# Shaping a minibinder against AdhR

The target was the bacterial HTH-type transcriptional regulator AdhR.

Target sequence: MMITDVSKKYGISVDTLRYYERIGLIPPVNRNESGYRDYTEEDCEWVYFAVAMRSAGISVEALIEYVDLFQKGINTIDARKKILLEQRELLAERIGDMQKVLERLDRKIDGYEERILKYEEKLKNRCIK

Starting binder sequence: SREMRRLQREERRLQRQSQRVLRQLRVAIRRGAPPEELGRLREELARLNRQLNRVEDQMDRVREEEAAQ

Predicted starting complex, target first:
């Protein structure tokens, strides 16, 4: 699969795909005889993983380490799991914070019209008298 | 072609620089370097990445021109 097709499929720019490979967010991608990158199904799974984790706020540093450990083989399974568990915990905290903001917004929406009408009534009374 | 060989030499030079910085970044990550050091290394990689993208765009244009001949 050519880089332009991968870019369309996963919604990231060609420049970002090149960058992901260069910094180790995905493993190296083979070139065809013409010199173009030729993404396999496995390469695309790595692209999806990198895109999904980055969109969830997983750090570049954590992903670089995870990919590096994965390529070193089965002896790194515990280290890889530790990274995933740490990132899961950070993500759960962010979700909790977002839920708190949503609850505050719900409270502001609840009874909003009554509060605004009462405020506007106070302004009207001050301006008139 | 001569133009392609020039671009390939430039790409290899930039790739070597980028690989050196990436190795430094991997070492820094493993030893738990402070965010300031990690940020500096990432900015250097981003700068090298922009240069490499320009070279790759030029190489793609040369490939298209040669294929049209």
């Amino acid at each position: 699969m050519m880089i332009t097709d991968v870019s369309k499929k996963y919604g990231i720019s060609v420049d970002t795909l090149r960058y992901y490979e260069r910094i180790g967010l995905i493993p190296p991608v083979n070139r065809n005889e013409s010199g173009y990158r030729d993404y396999t199904e496995e390469d695309c799974e790595w692209v999806y993983f990198a895109v999904a984790m980055r969109s969830a706020g997983i750090s570049v540093e954590a992903l670089i380490e995870y990919v590096d450990l994965f390529q070193k083989g089965i002896n790194t399974i515990d280290a890889r799991k530790k990274i995933l568990l740490e990132q899961r915990e950070l993500l759960a905290e962010r979700i909790g914070d977002m839920q708190k903001v949503l609850e505050r917004l719900d409270r502001k929406i609840d009874g909003y019209e009554e509060r605004i009408l009462k405020y506007e009534e106070k302004l009207k009374n001050r301006c008139i008298k | 072609s001569r133009e392609m060989r020039r671009l390939q030499r430039e790409e290899r030079r930039l790739q070597r620089q980028s690989q050196r910085v990436l190795r430094q970044l991997r070492v820094a990550i493993r030893r738990g370097a402070p965010p300031e050091e990690l940020g500096r290394l990432r900015e250097e990689l981003a700068r090298l990445n922009r240069q490499l993208n320009r070279v790759e765009d030029q190489m793609d244009r040369v490939r298209e021109e040669e294929a049209a001949q």

All structures and binding effects here are computed predictions, and experiments might show otherwise.

## Helix 2, from the target's V60 to its R22

In step 1, the binder substitution R42F was predicted to bind better, and it became the current lead. The arginine, on helix 2, had rested against the target's V60 and E61 and formed a salt bridge with E61, but it also lay near the target's positively charged R54. Phenylalanine kept the packing and extended it to the target's I64. More nonpolar contact and less repulsion probably outweighed the lost salt bridge.

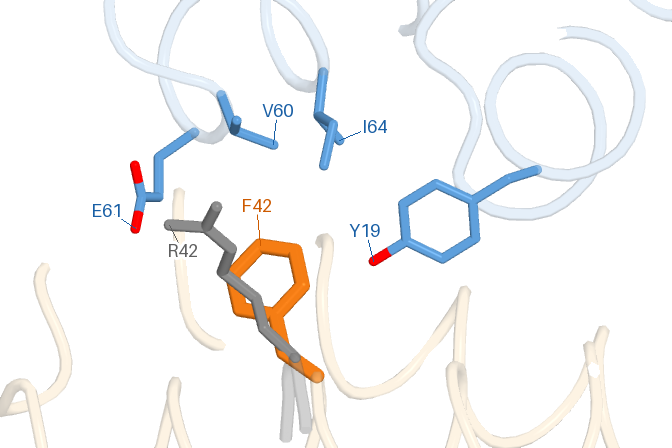
R42F beside the target's Y19, V60, E61 and I64, with the old side chain in gray, the new one in orange and target residues in blue. Dashes in these pictures mark polar contacts in a single prediction; some don't hold up in repeat predictions, and the text doesn't count them.

Step 2, N49D + E64K, left predicted binding about the same and was not kept. The binder's N49 had touched the target's Y19 and hydrogen-bonded to its R22. Aspartate stayed against Y19 and made a salt bridge with R22, while K64 gave up a glancing contact with the target's Y36. The new charge pair brought no net gain in this combination.

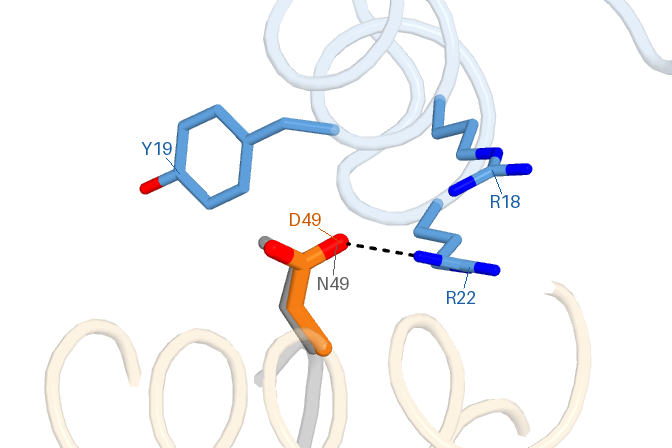
N49D with the target's R18, Y19 and R22.

With L52G, in step 3, the design was predicted to bind worse. Leucine had lain against the target's R22, which glycine hardly reached, and the hydrogen bond from the binder's N53 to R22 disappeared. Lost packing is a plausible cause, as is glycine's tendency to destabilize a helix.

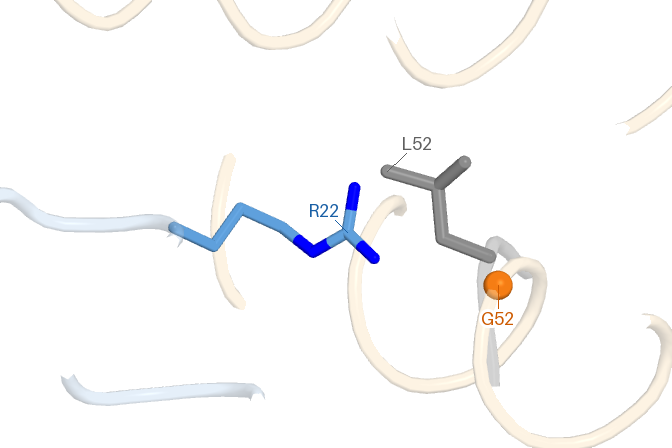
L52G next to the target's R22.

Step 4 combined F42Y + L52T and was predicted to bind far worse. Tyrosine gained a hydrogen bond to the target's E61 but lost contact with its I64, and the binder's I29 came away from the target's I64 and E65. Threonine still touched the target's R22, although it suits helices less well than leucine. Either substitution could have been responsible, and the current lead kept F42 and L52.

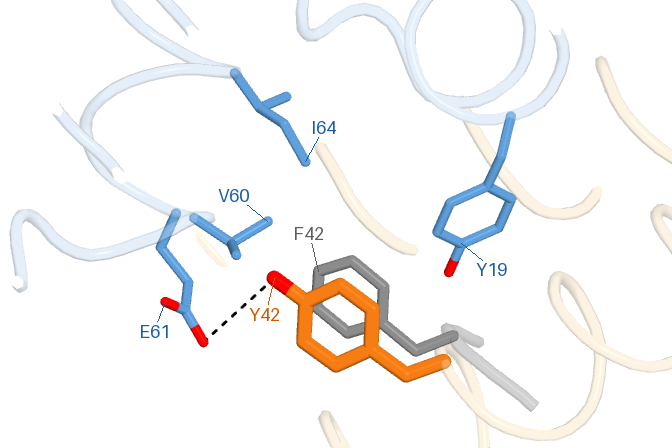
F42Y among the target's Y19, V60, E61 and I64.

Step 5, N49F, was predicted to bind better and joined R42F in the current lead. Asparagine's hydrogen bonds to the target's R22 gave way to a ring lying against the target's Y19, R22 and I23. The binder's F42 now reached I23 too. In this setting, broader nonpolar contact seemed to be worth more than the hydrogen bonds.

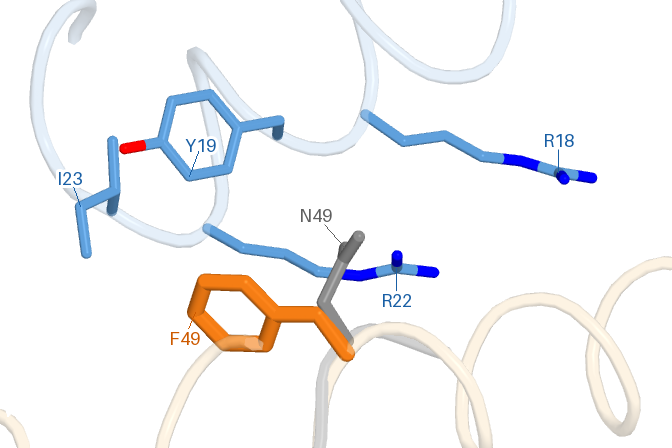
N49F with the target's R18, Y19, R22 and I23.

## The target's R18, R22 and the loop at Y36

S18N, on helix 1, was predicted to bind worse in step 6, leaving the current lead unchanged. Serine had made no lasting contact, whereas asparagine hydrogen-bonded to the backbone of the target's R22. Meanwhile the binder's F42 and F49 both lost the target's I23, and F49 picked up the target's D15 and R18. The new bond alone apparently did not compensate for this rearrangement.

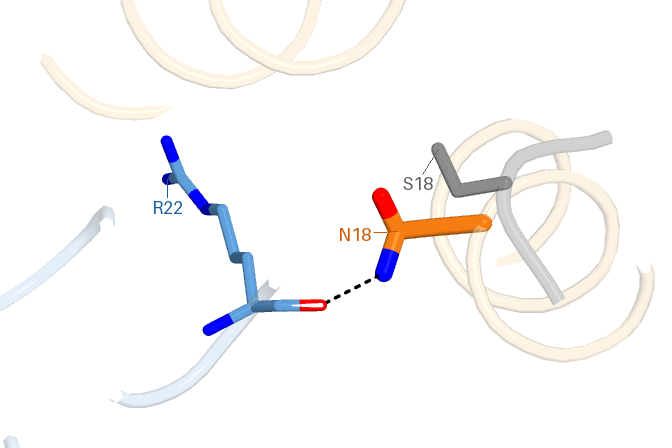
S18N beside the target's R22.

Step 7 introduced D60A, which was predicted to bind far worse. Aspartate, on helix 2, had formed a salt bridge with the target's R18, while alanine only grazed the target's Y36. The binder shifted on the target, and its E56 stopped packing against R18. This suggested that the D60 charge pair helped hold the helix in place.

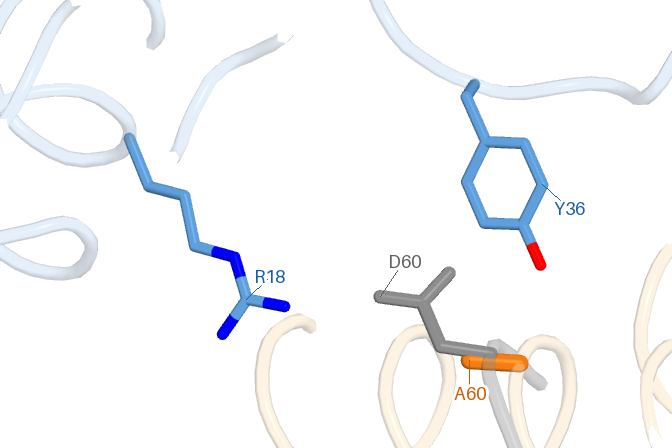
D60A with the target's R18 and Y36.

The R63M variant of step 8 was predicted to bind worse. Near the end of helix 2, arginine had met a target loop, hydrogen-bonding to the backbone of S34 and lying against G35 and Y36. Methionine retained only the Y36 contact. Losing that hold on the loop seemingly cost more than was gained by removing a positive charge near the target's R31.

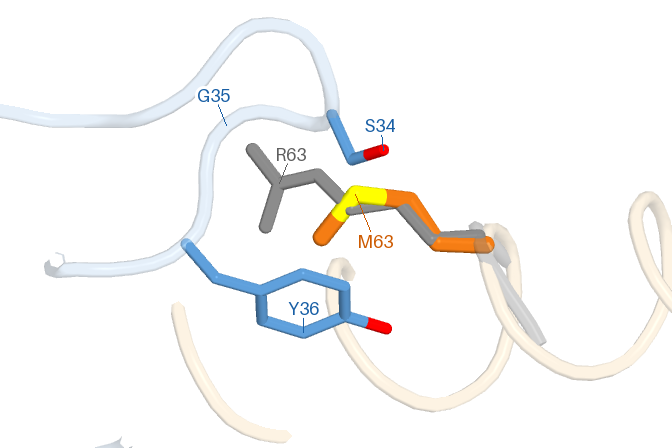
R63M at the target's S34, G35 and Y36.

In step 9, Q15D made no appreciable difference to predicted binding and was set aside. Neither glutamine nor aspartate at this helix 1 position made a stable contact with the target in that design.

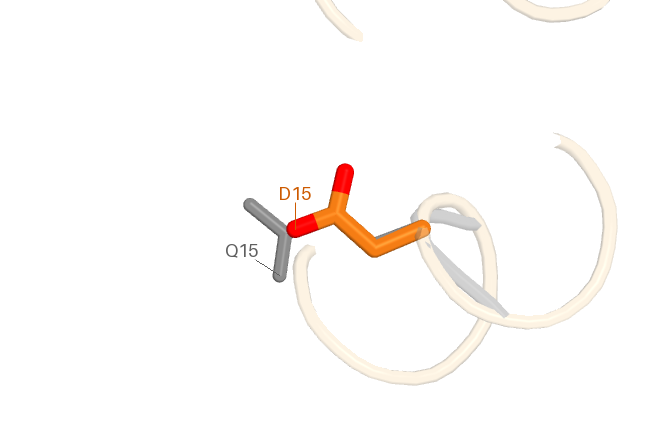
Q15D, with no target residue near enough to be drawn.

Step 10, Q15D + Q51R, was predicted to bind about as well as the current lead, which stayed in place. Both binder positions lacked a persistent target contact before and after, so the new charges had no evident partners there.

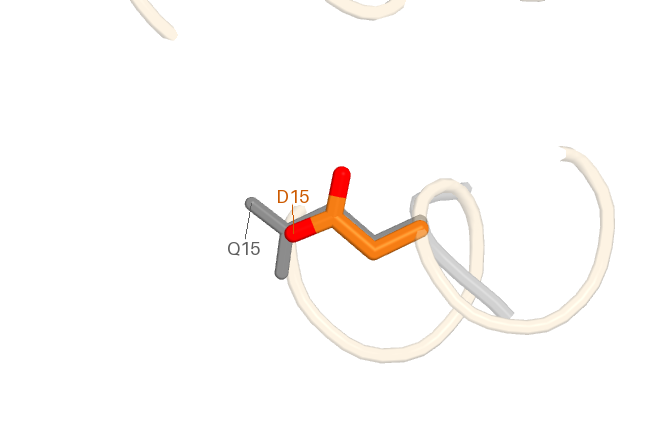
Q15D in the paired variant, with no target residue close enough to show.

For R63V, in step 11, the prediction was worse binding. The short, branched valine only brushed the target's Y36 and lost the contacts with its S34 and G35. Together with the methionine result, this suggested that the loop favored arginine's combination of reach and hydrogen-bond donors.

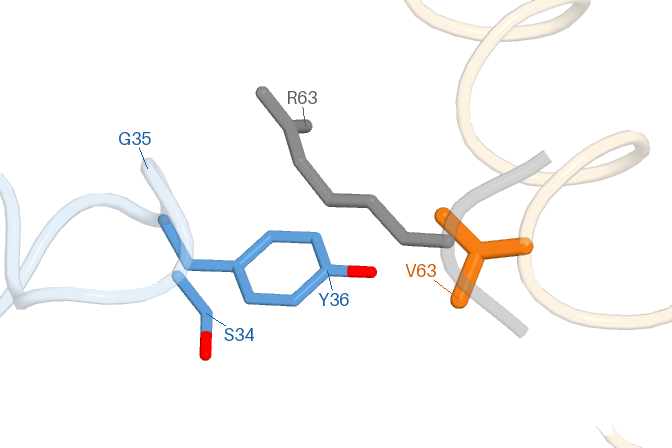
R63V at the target's S34, G35 and Y36.

Step 12, N53I, was predicted to bind far worse. Asparagine had hydrogen-bonded to the target's R22 from helix 2. The variant could not be placed reliably on the target, so its contacts were unknown. A branched, nonpolar side chain may have been a poor match for this highly charged surface.

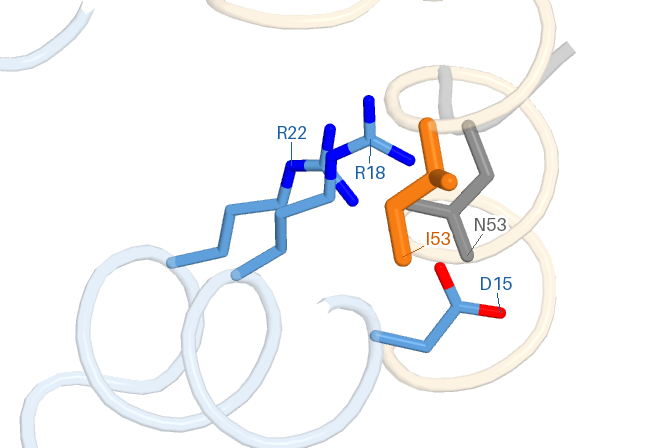
N53I laid onto the earlier design's pose, with the target's D15, R18 and R22.

Predicted binding was essentially unchanged by M59Q in step 13, and methionine stayed. Although it sat next to the binder's D60 in the sequence, position 59 did not steadily engage the target with either side chain.

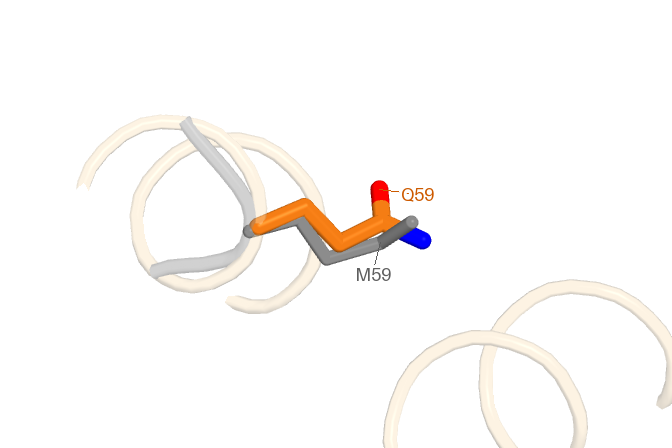
M59Q, with no target residue within drawing range.

## Both helices along the target's R22, I23 and Y36

Step 14 paired Q15D + S18N and was predicted to bind better, so both substitutions entered the current lead. Neither original side chain had held a target contact. Now the binder's N18 hydrogen-bonded to the backbone of the target's R22, and the binder's D15 and E11 both formed salt bridges with that arginine. The binder's N53 traded its bond to R22 for one to the target's D15, while F42 and F49 again lost the target's I23.

Separately, Q15D had been neutral and S18N unfavorable, so the gain belonged to the pair. One reading is that N18 positioned helix 1 and the target's R22 so that the acidic side chains could reach the arginine.

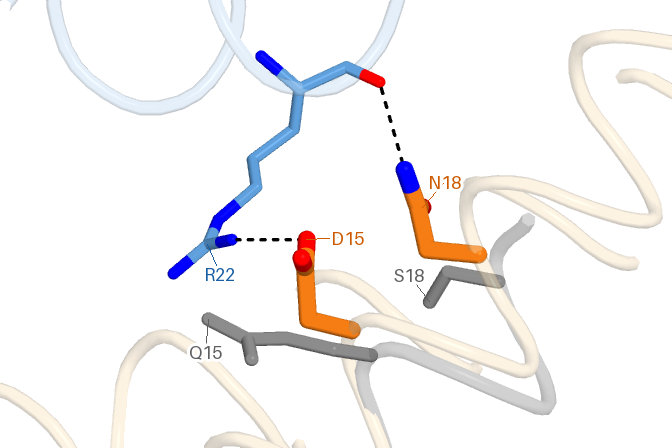
Q15D + S18N around the target's R22.

In step 15, L45I was predicted to bind much like the current lead and was not adopted. Both isomers rested against the target's I23 from helix 2, and with isoleucine the binder's F42 regained contact with I23 as well. Either aliphatic shape appeared adequate here.

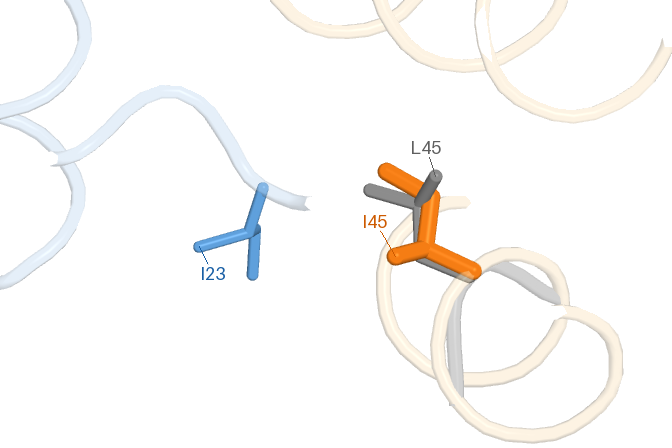
L45I beside the target's I23.

Step 16, E64D, had no clear effect on predicted binding, and glutamate stayed. It had only skimmed the target's Y36, whereas the shorter aspartate hydrogen-bonded to it. The contacts did not explain why those added bonds brought no benefit.

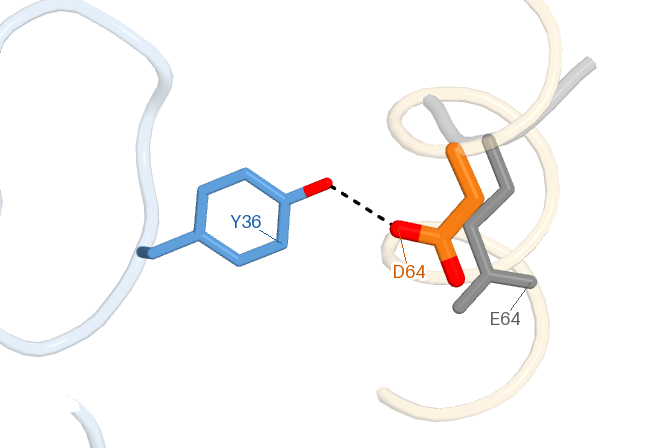
E64D next to the target's Y36.

F49S, in step 17, was predicted to bind about equally well, so F49 remained. The ring had lain against the target's R18, Y19 and R22, while serine touched Y19 and hydrogen-bonded to R22. The binder's E11 and D15 lost their salt bridges to R22, but E11 paired with the target's R31 and the binder's N53 regained its bond to R22. These exchanges may have balanced out, and the ring may have mattered less once it no longer reached the target's I23.

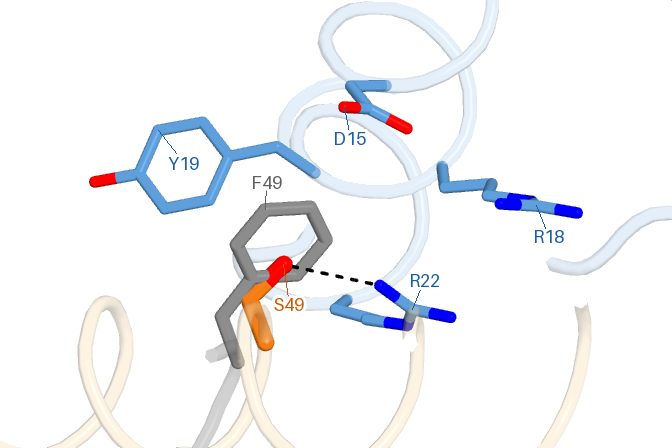
F49S with the target's D15, R18, Y19 and R22.

Step 18 made the binder substitution D15E, which left predicted binding level and was not carried forward. Glutamate preserved the salt bridge to the target's R22 and added some packing against it, while the binder's E11 gained a salt bridge with the target's R31. The negative charge seemed to matter more than the length of the side chain.

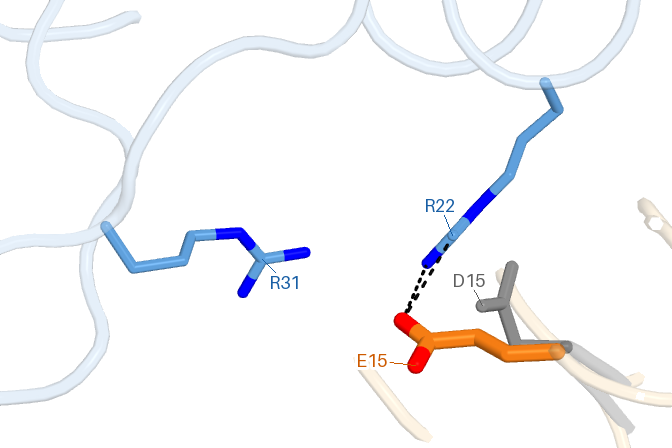
The binder's D15E with the target's R22 and R31.

## The whole interface

The best design was the one from step 14, carrying Q15D + S18N + R42F + N49F. It was predicted to bind far better than the starting design, and its interface was modelled with confidence.

Final binder sequence: SREMRRLQREERRLDRQNQRVLRQLRVAIRRGAPPEELGRLFEELARLFRQLNRVEDQMDRVREEEAAQ

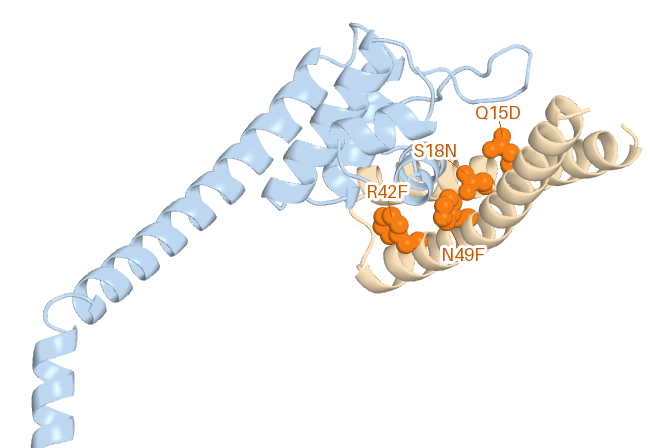
The final complex, with the target in pale blue, the binder in pale orange and the side chains that differ from the start as orange spheres.

The predictions favored nonpolar side chains over the target's I23, V60 and I64. Phenylalanine at binder position 42 did better than arginine, with L22, I29 and either leucine or isoleucine at 45 completing that surface. Phenylalanine at 49 improved on asparagine, although serine matched it once helix 1 carried D15 and N18.

Around the target's R18 and R22, the predictions favored acidic and hydrogen-bonding partners. The binder's E56, D57 and D60 paired with R18, supported by a polar N53. The target's R22 was met by the binder's E11, L52 and E56, and by an acid at 15 together with asparagine at 18. At the target's S34 to Y36 loop, arginine was the preferred side chain for binder position 63.

The binder changes to avoid, by these predictions, were removing the acid at 60, placing isoleucine at 53 or glycine at 52, making 63 nonpolar, combining F42Y + L52T, and introducing N18 without an acid at 15.